# Substitutions in a minibinder against Mesonia 3-hydroxyacyl-ACP dehydratase

The target was 3-hydroxyacyl-ACP dehydratase from Mesonia.

Target sequence: MKTLLTKSQVENLLPQKGPFAMVDGLVELNREAFSTLTIKEDNLLVNKNHFSEAGLLEFMAQSIAVSSSFMEEAQNEAKVGFIGAIKKAEIVALPNVTTQIFGKVEKQYEAIGIQLAKVEVFNSSKELLAWAEIKTVLSS

Starting binder sequence: VPNLYAVVIQLLKKLLEYLKSIGASPKVIRQFEQVIKNLEEENKYNDGSSIDFSPYEEVYEKAYR

Modelled complex:
Amino acid sequence: MKTLLTKSQVENLLPQKGPFAMVDGLVELNREAFSTLTIKEDNLLVNKNHFSEAGLLEFMAQSIAVSSSFMEEAQNEAKVGFIGAIKKAEIVALPNVTTQIFGKVEKQYEAIGIQLAKVEVFNSSKELLAWAEIKTVLSS
Amino acid sequence: VPNLYAVVIQLLKKLLEYLKSIGASPKVIRQFEQVIKNLEEENKYNDGSSIDFSPYEEVYEKAYR
Repeated sequence: MKTLLTKSQVENLLPQKGPFAMVDGLVELNREAFSTLTIKEDNLLVNKNHFSEAGLLEFMAQSIAVSSSFMEEAQNEAKVGFIGAIKKAEIVALPNVTTQIFGKVEKQYEAIGIQLAKVEVFNSSKELLAWAEIKTVLSS
Repeated sequence: VPNLYAVVIQLLKKLLEYLKSIGASPKVIRQFEQVIKNLEEENKYNDGSSIDFSPYEEVYEKAYR
């Protein structure tokens, strides 16, 4: 597992700052990039020792932003996009505090100002926790 | 399968809680409250399998300025 972006580098990429940052890294495993978050007890979106559905959704949204910004360095100065819609989602399980989660972003479609991506969330045992199909608005 | 309106409303309520705790402007707070109210009303007429965030994205961005 190779570090692609450190916590400090992710913080510089995200518009979400401080307690609302829900991605703490980007790593490479088997030539695939994964966003990361270690779920801490004091995380804003933890409820009764579990990362909430809202937390998983925000992690997935921020994973798209981090992945997009990481790839975009070779393209232009486009702004980090914001979520325009969620077309589908499933939440299978809510991870406990201390769990590290991993997000895999798959870009499905890109046109002027719009990106469709699928995000899958896994635990360290590679079990699927959640996924969503998210439409983001870029550079608008 | 989650109700995405409910999940987004939960998210916005947590963000609003945080914004109040750090002294965000009354204008930003009122804008978030209005978005939450609008989403709660929309939730009554939707099955929650999808959600359109377009009306709220600008307010969400301003929270981080």

All structures and binding effects described here came from computation, not from experiment.

## Leu4Phe

Leu4Phe, in the binder's first helix, was predicted to be harmful and was not kept. Leucine had rested against target Ile86 and Ala89, and phenylalanine reached only those same residues. Meanwhile, binder Pro2 lost its packing with target Ala89, as did binder Phe53 with target Ile83 and Gly84. The larger ring may have nudged its neighbours away from the target strand.

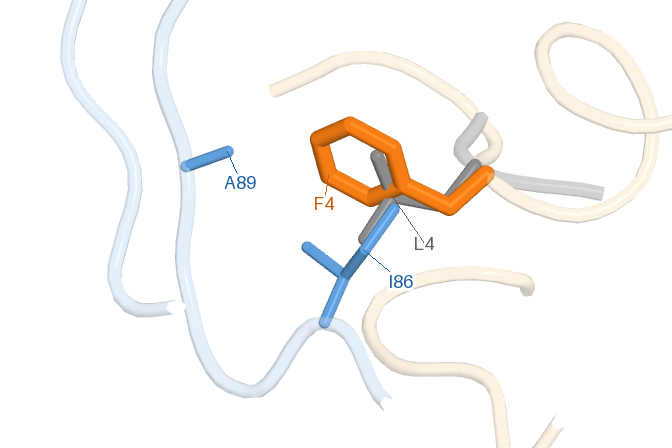
Leu4Phe beside target Ile86 and Ala89, with the old side chain in gray, the new one in orange and target residues in blue. These views use one predicted model apiece and draw its polar contacts as dashes; only those that persist from model to model count as bonds in the text.

## Gln10Asn + Leu15Met + Asp52Phe

The Gln10Asn + Leu15Met + Asp52Phe mutant was far less likely to bind than the starting design, by the model, and was dropped. In the first helix, Gln10 had hydrogen-bonded to the backbone of target Ala54, and Leu15 had leaned on target Phe20. Binder loop residue Asp52 had only grazed target Gly84 and Ala85.

The mutant could not be placed reliably, leaving no new contacts to read. Asparagine may have been too short for the hydrogen bond, but any of the substitutions could have been responsible.

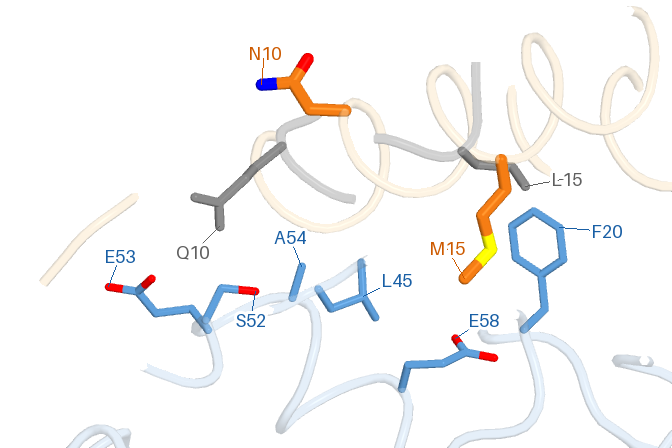
Leu15Met and Gln10Asn with target Phe20, Leu45, Ala54 and nearby residues.

## Val7Phe + Lys14Leu + Tyr64Leu

Combining Val7Phe + Lys14Leu + Tyr64Leu was predicted to be very harmful, so the starting design stayed. From the first helix, Val7 had nestled among target Glu53, Ala54 and Leu57, while Lys14 lay against target Leu45. Tyr64, in the third helix, had covered target Pro15, Gln16 and Phe20. No trustworthy arrangement emerged for the mutant. Crowding at position 7 was plausible, though inseparable from the other changes.

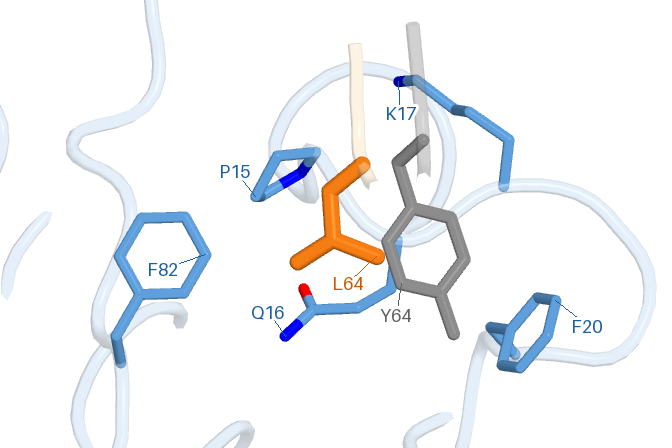
Tyr64Leu with target Pro15, Gln16, Lys17, Phe20 and Phe82.

## Phe53Leu

Phe53Leu was predicted to be helpful, and this mutant became the best design so far. The residue sat in the binder loop running alongside a target strand, where phenylalanine had touched Ile83, Gly84, Ala85 and Ile86. Leucine retained the packing against target Ile83 and the backbone hydrogen bond with target Gly84. Elsewhere, binder Tyr60 lost its hydrogen bond to target Glu58.

These reduced contacts did not explain the gain. Perhaps a smaller hydrophobic side chain fitted more easily between the paired backbones.

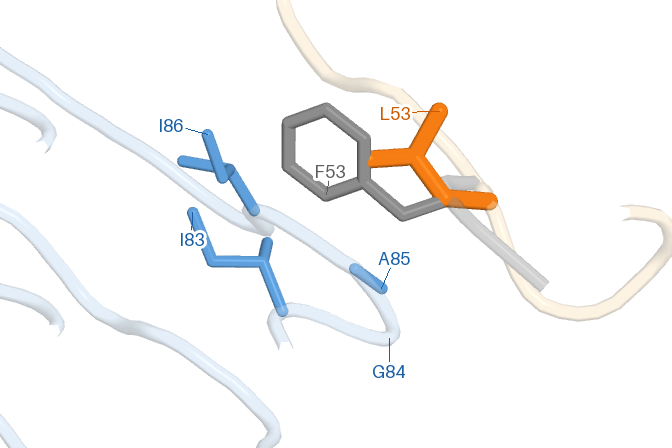
Phe53Leu alongside target Ile83, Gly84, Ala85 and Ile86.

## Val7Tyr + Gln10Phe + Leu11Arg

By the model, Val7Tyr + Gln10Phe + Leu11Arg made binding far less likely, and the set was discarded. All lay in the first helix. Val7 had faced target Glu53, Ala54 and Leu57, Gln10 had brushed target Ala54, and Leu11 had sat among target Phe20, Leu45, Ala54 and Glu58.

The mutant's position on the target was uncertain. Arginine might in principle have paired with target Glu58, but it would also have brought charge into largely nonpolar surroundings. That cost, the bulk of the new rings, or both could have spoiled the fit.

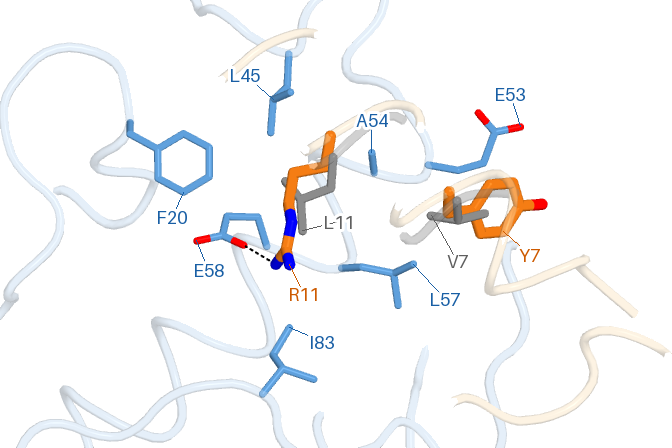
Leu11Arg and Val7Tyr among target residues including Phe20, Leu45, Ala54, Leu57 and Glu58.

## Leu53Arg

Leu53Arg was harmful in the prediction, and leucine stayed. The loop leucine had packed against target Ile83 and shared a backbone hydrogen bond with target Gly84, whereas arginine only skimmed Gly84. Binder Ile51, Glu57 and Tyr64 also lost their packing with target Ile86, Val137 and Gln16, respectively.

New hydrogen bonds, from binder Ser54 to the target Ile83 backbone and from binder Tyr56 to target Glu58, did not compensate. A long, charged side chain probably suited this hydrophobic stretch poorly.

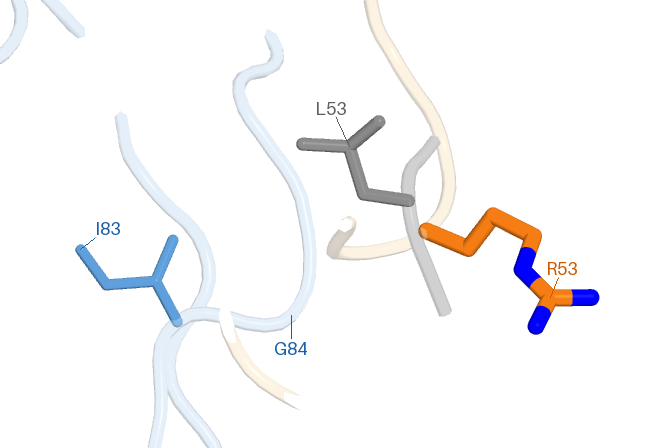
Leu53Arg next to target Ile83 and Gly84.

## Ser49Asp

Ser49Asp was predicted to be harmless, but offered no advantage and was not adopted. Both serine and aspartate made only glancing contact from the binder loop with target Lys87 and Lys88. An acid near lysines could look attractive, yet no salt bridge appeared, possibly because the side chains were too distant or too exposed to water.

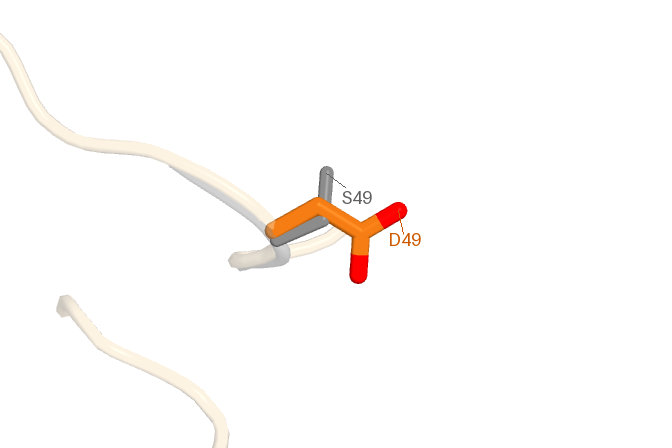
Ser49Asp, with no target residue close enough to be drawn.

## Arg65His

With Arg65His, the binder was about as likely to bind as before, by the model, and the best design so far stood. Neither side chain at this C-terminal position held a lasting contact with the target, which probably explained why giving up arginine's charge mattered so little.

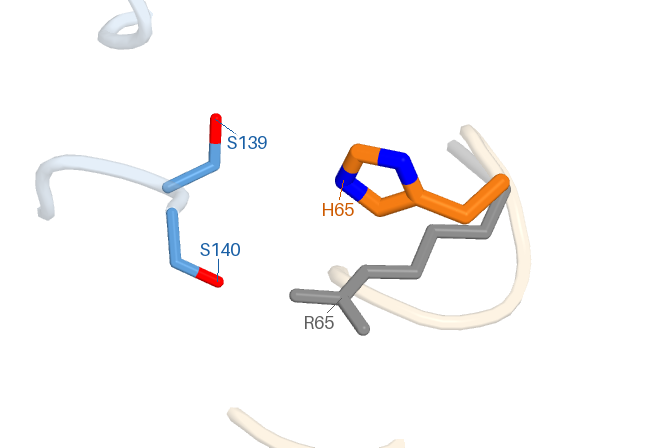
Arg65His with target Ser139 and Ser140.

## Arg65Pro

The prediction for Arg65Pro was neutral too, and it was not carried forward. Like arginine, proline did not engage the target steadily, although neighbouring binder Tyr64 gained contact with target Phe20. Proline's restricted backbone was presumably tolerable because it came after the third helix had ended.

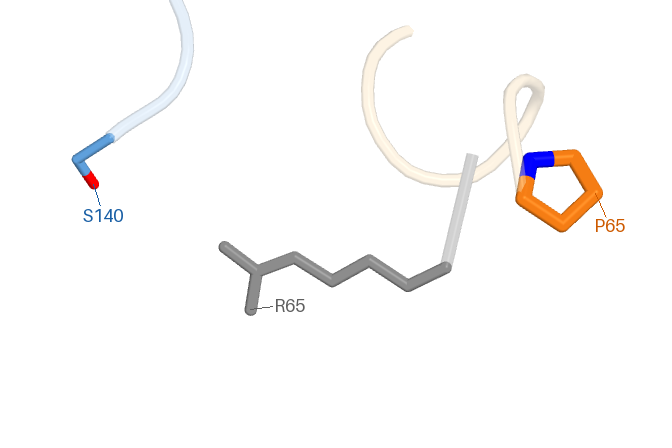
Arg65Pro with target Ser140.

## Tyr60Gln

Tyr60Gln, in the third helix, was predicted to be harmless, leaving the best design so far unchanged. Glutamine preserved tyrosine's contact with target Phe82 and added a hydrogen bond to the backbone of target Ile83. An aromatic ring therefore seemed unnecessary here. The new bond brought no net gain, perhaps because it merely replaced bonds to water.

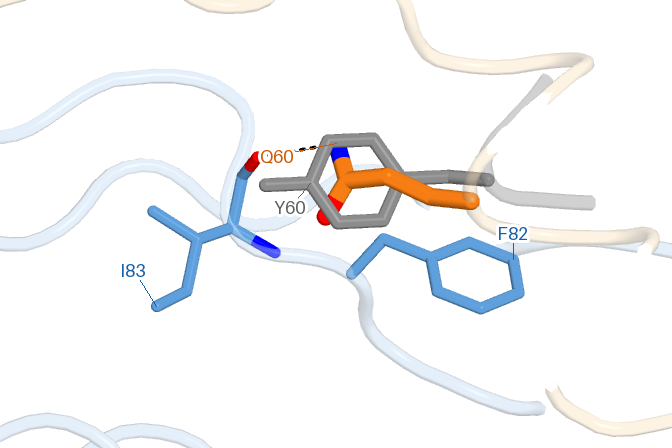
Tyr60Gln beside target Phe82 and Ile83.

## Leu11Phe

Leu11Phe left the binder less likely to bind, by the model, and was rejected. From the middle of the first helix, leucine had contacted target Phe20, Leu45, Ala54 and Glu58. Phenylalanine kept the others but lost Ala54, while binder Tyr18 picked up target Phe20. Hydrophobicity alone was apparently insufficient, and the branched leucine probably matched this site better than a flat ring.

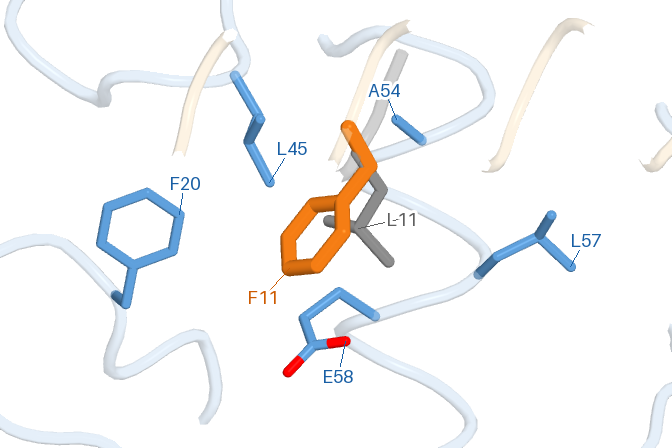
Leu11Phe among target Phe20, Leu45, Ala54, Leu57 and Glu58.

## Leu15Gly + Ile51Met + Glu57Pro

Together, Leu15Gly + Ile51Met + Glu57Pro were predicted to be strongly harmful, and none was retained. Glycine gave up most of Leu15's contact with target Phe20. In the loop, methionine preserved Ile51's packing and backbone hydrogen bond with target Ile86. Proline exchanged Glu57's contact with target Val137 for a faint touch on target Leu138.

Binder Leu11 also lost target Phe20, although binder Tyr18 and Tyr64 gained it. Glycine and proline could have destabilized the first and third helices, but neither was tested alone.

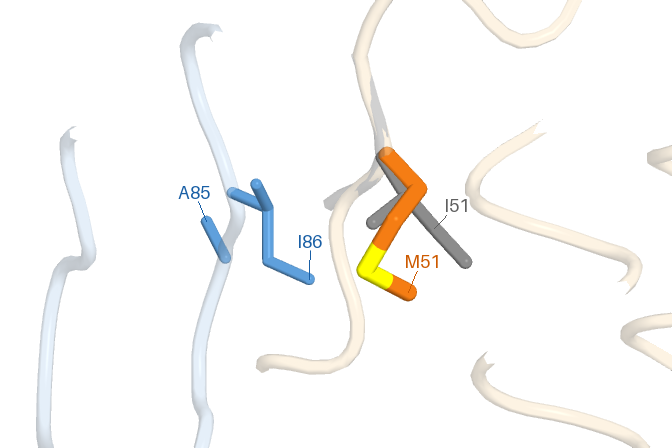
Ile51Met alongside target Ala85 and Ile86.

## Leu15Lys + Tyr60Leu + Arg65Gln

The Leu15Lys + Tyr60Leu + Arg65Gln mutant was more likely to bind, by the model, and became the best design so far. Lys15 maintained leucine's contact with target Phe20, presumably through its hydrocarbon stem. Leu60 took over tyrosine's place against target Phe82, and Gln65, like arginine, had no steady partner.

Binder Glu57 gained target Phe82 and binder Tyr64 gained target Val80, while binder Ser54 lost its backbone hydrogen bond with target Gly84. A smaller residue at position 60 may have let the third helix settle differently, but the benefit could be assigned only to the set.

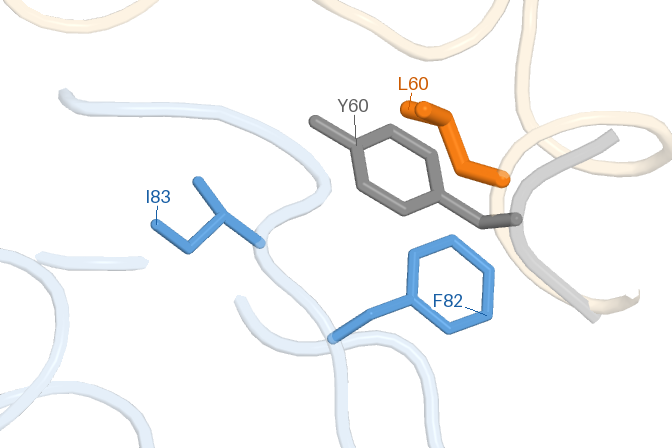
Tyr60Leu beside target Phe82 and Ile83.

## Leu11Met + Lys15Ile + Leu53Trp

Binding became far less likely, by the model, with Leu11Met + Lys15Ile + Leu53Trp, so this mutant was set aside. Met11 lost leucine's contact with target Phe20, which position 15 still touched as isoleucine. Trp53 kept the backbone bond to target Gly84 and reached beyond target Ile83 to Leu57, Ala61 and Ile86.

Other contacts appeared, including a hydrogen bond from binder Tyr56 to target Glu58, but binder Glu57 and Leu60 both came off target Phe82. Tryptophan may have wedged itself in at the third helix's expense, though its effect was not isolated.

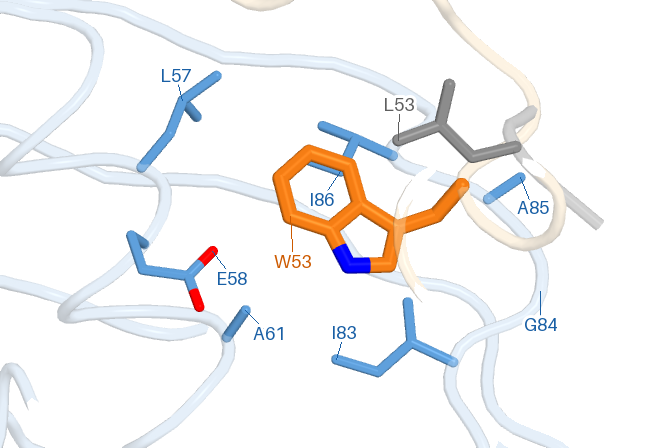
Leu53Trp, with the old binder laid onto the new pose, among target residues including Leu57, Ala61, Ile83 and Ile86.

## Val1Gly + Leu12Tyr + Asn43Glu

Val1Gly + Leu12Tyr + Asn43Glu was predicted to be helpful and was carried forward as the best design so far. At the N-terminus, valine had rested on target Glu90. Glycine only brushed target Ala89 and Glu90, and binder Pro2 now packed against that glutamate. In the first helix, Tyr12 lightly touched target Ile83, where leucine had made no steady contact. Position 43, in the second helix, stayed out of the interface.

Binder Glu57 lost target Val137, and binder Tyr64 lost target Val80. These small shifts gave no clear explanation for the improvement.

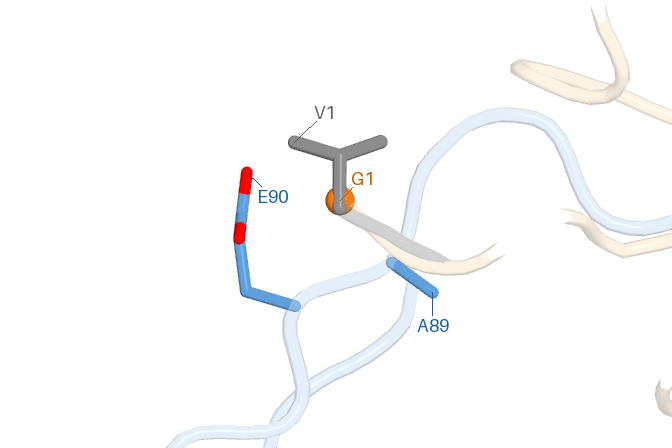
Val1Gly near target Ala89 and Glu90.

## Lys15Phe

Lys15Phe came out as harmless in the prediction, with no gain, so lysine remained. Both side chains lay against target Phe20 from the first helix. Pairing aromatic rings might have seemed promising, but lysine apparently already supplied enough nonpolar surface.

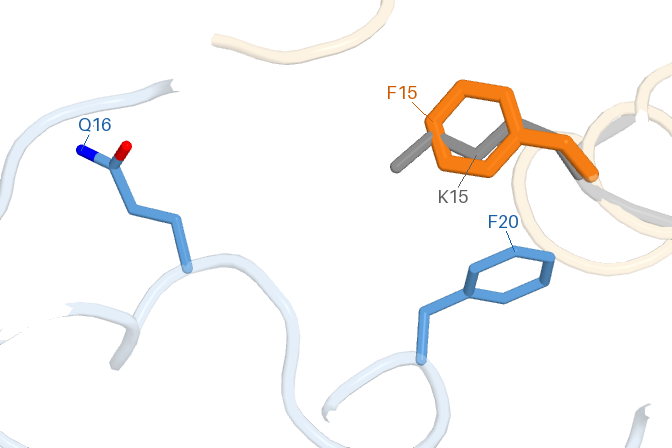
Lys15Phe with target Gln16 and Phe20.

## The overall best design

The best design carried Val1Gly + Leu12Tyr + Leu15Lys + Asn43Glu + Phe53Leu + Tyr60Leu + Arg65Gln. By the model, it was far more likely to bind than the starting design, and its interface was predicted with confidence.

Final binder sequence: GPNLYAVVIQLYKKKLEYLKSIGASPKVIRQFEQVIKNLEEEEKYNDGSSIDLSPYEEVLEKAYQ

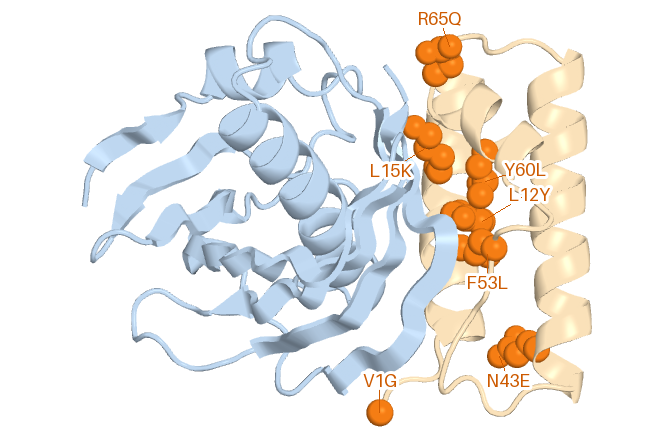
The whole final complex, with the target in pale blue, the binder in pale orange and side chains that differ from the start as orange spheres.

## What the predictions favored for this target

Along the binder's first helix, the predictions favored compact aliphatic side chains: Leu4 against target Ile86 and Ala89, Val7 against target Ala54 and Leu57, and Leu11 among target Phe20, Leu45, Ala54 and Glu58. Binder Gln10 and Tyr18 added hydrogen bonds to the backbones of target Ala54 and Lys17, respectively. Either lysine or phenylalanine served at position 15.

In the binder loop, Ile51 and Leu53 paired backbone to backbone with target Ile86 and Gly84, and leucine was the best residue tried at 53. The third helix gathered Glu57, Leu60, Glu61 and Tyr64 around target Phe82, with no need for a ring at 60. Binder positions 49 and 65 tolerated the substitutions tried.

The predictions argued against phenylalanine at binder positions 4 and 11 and arginine at 53. On the weaker evidence of combined substitutions, they also disfavored aromatics at 7, tryptophan at 53, and glycine or proline within the contacting helices. Extra contacts were no guarantee of better predicted binding, especially when packing was lost elsewhere.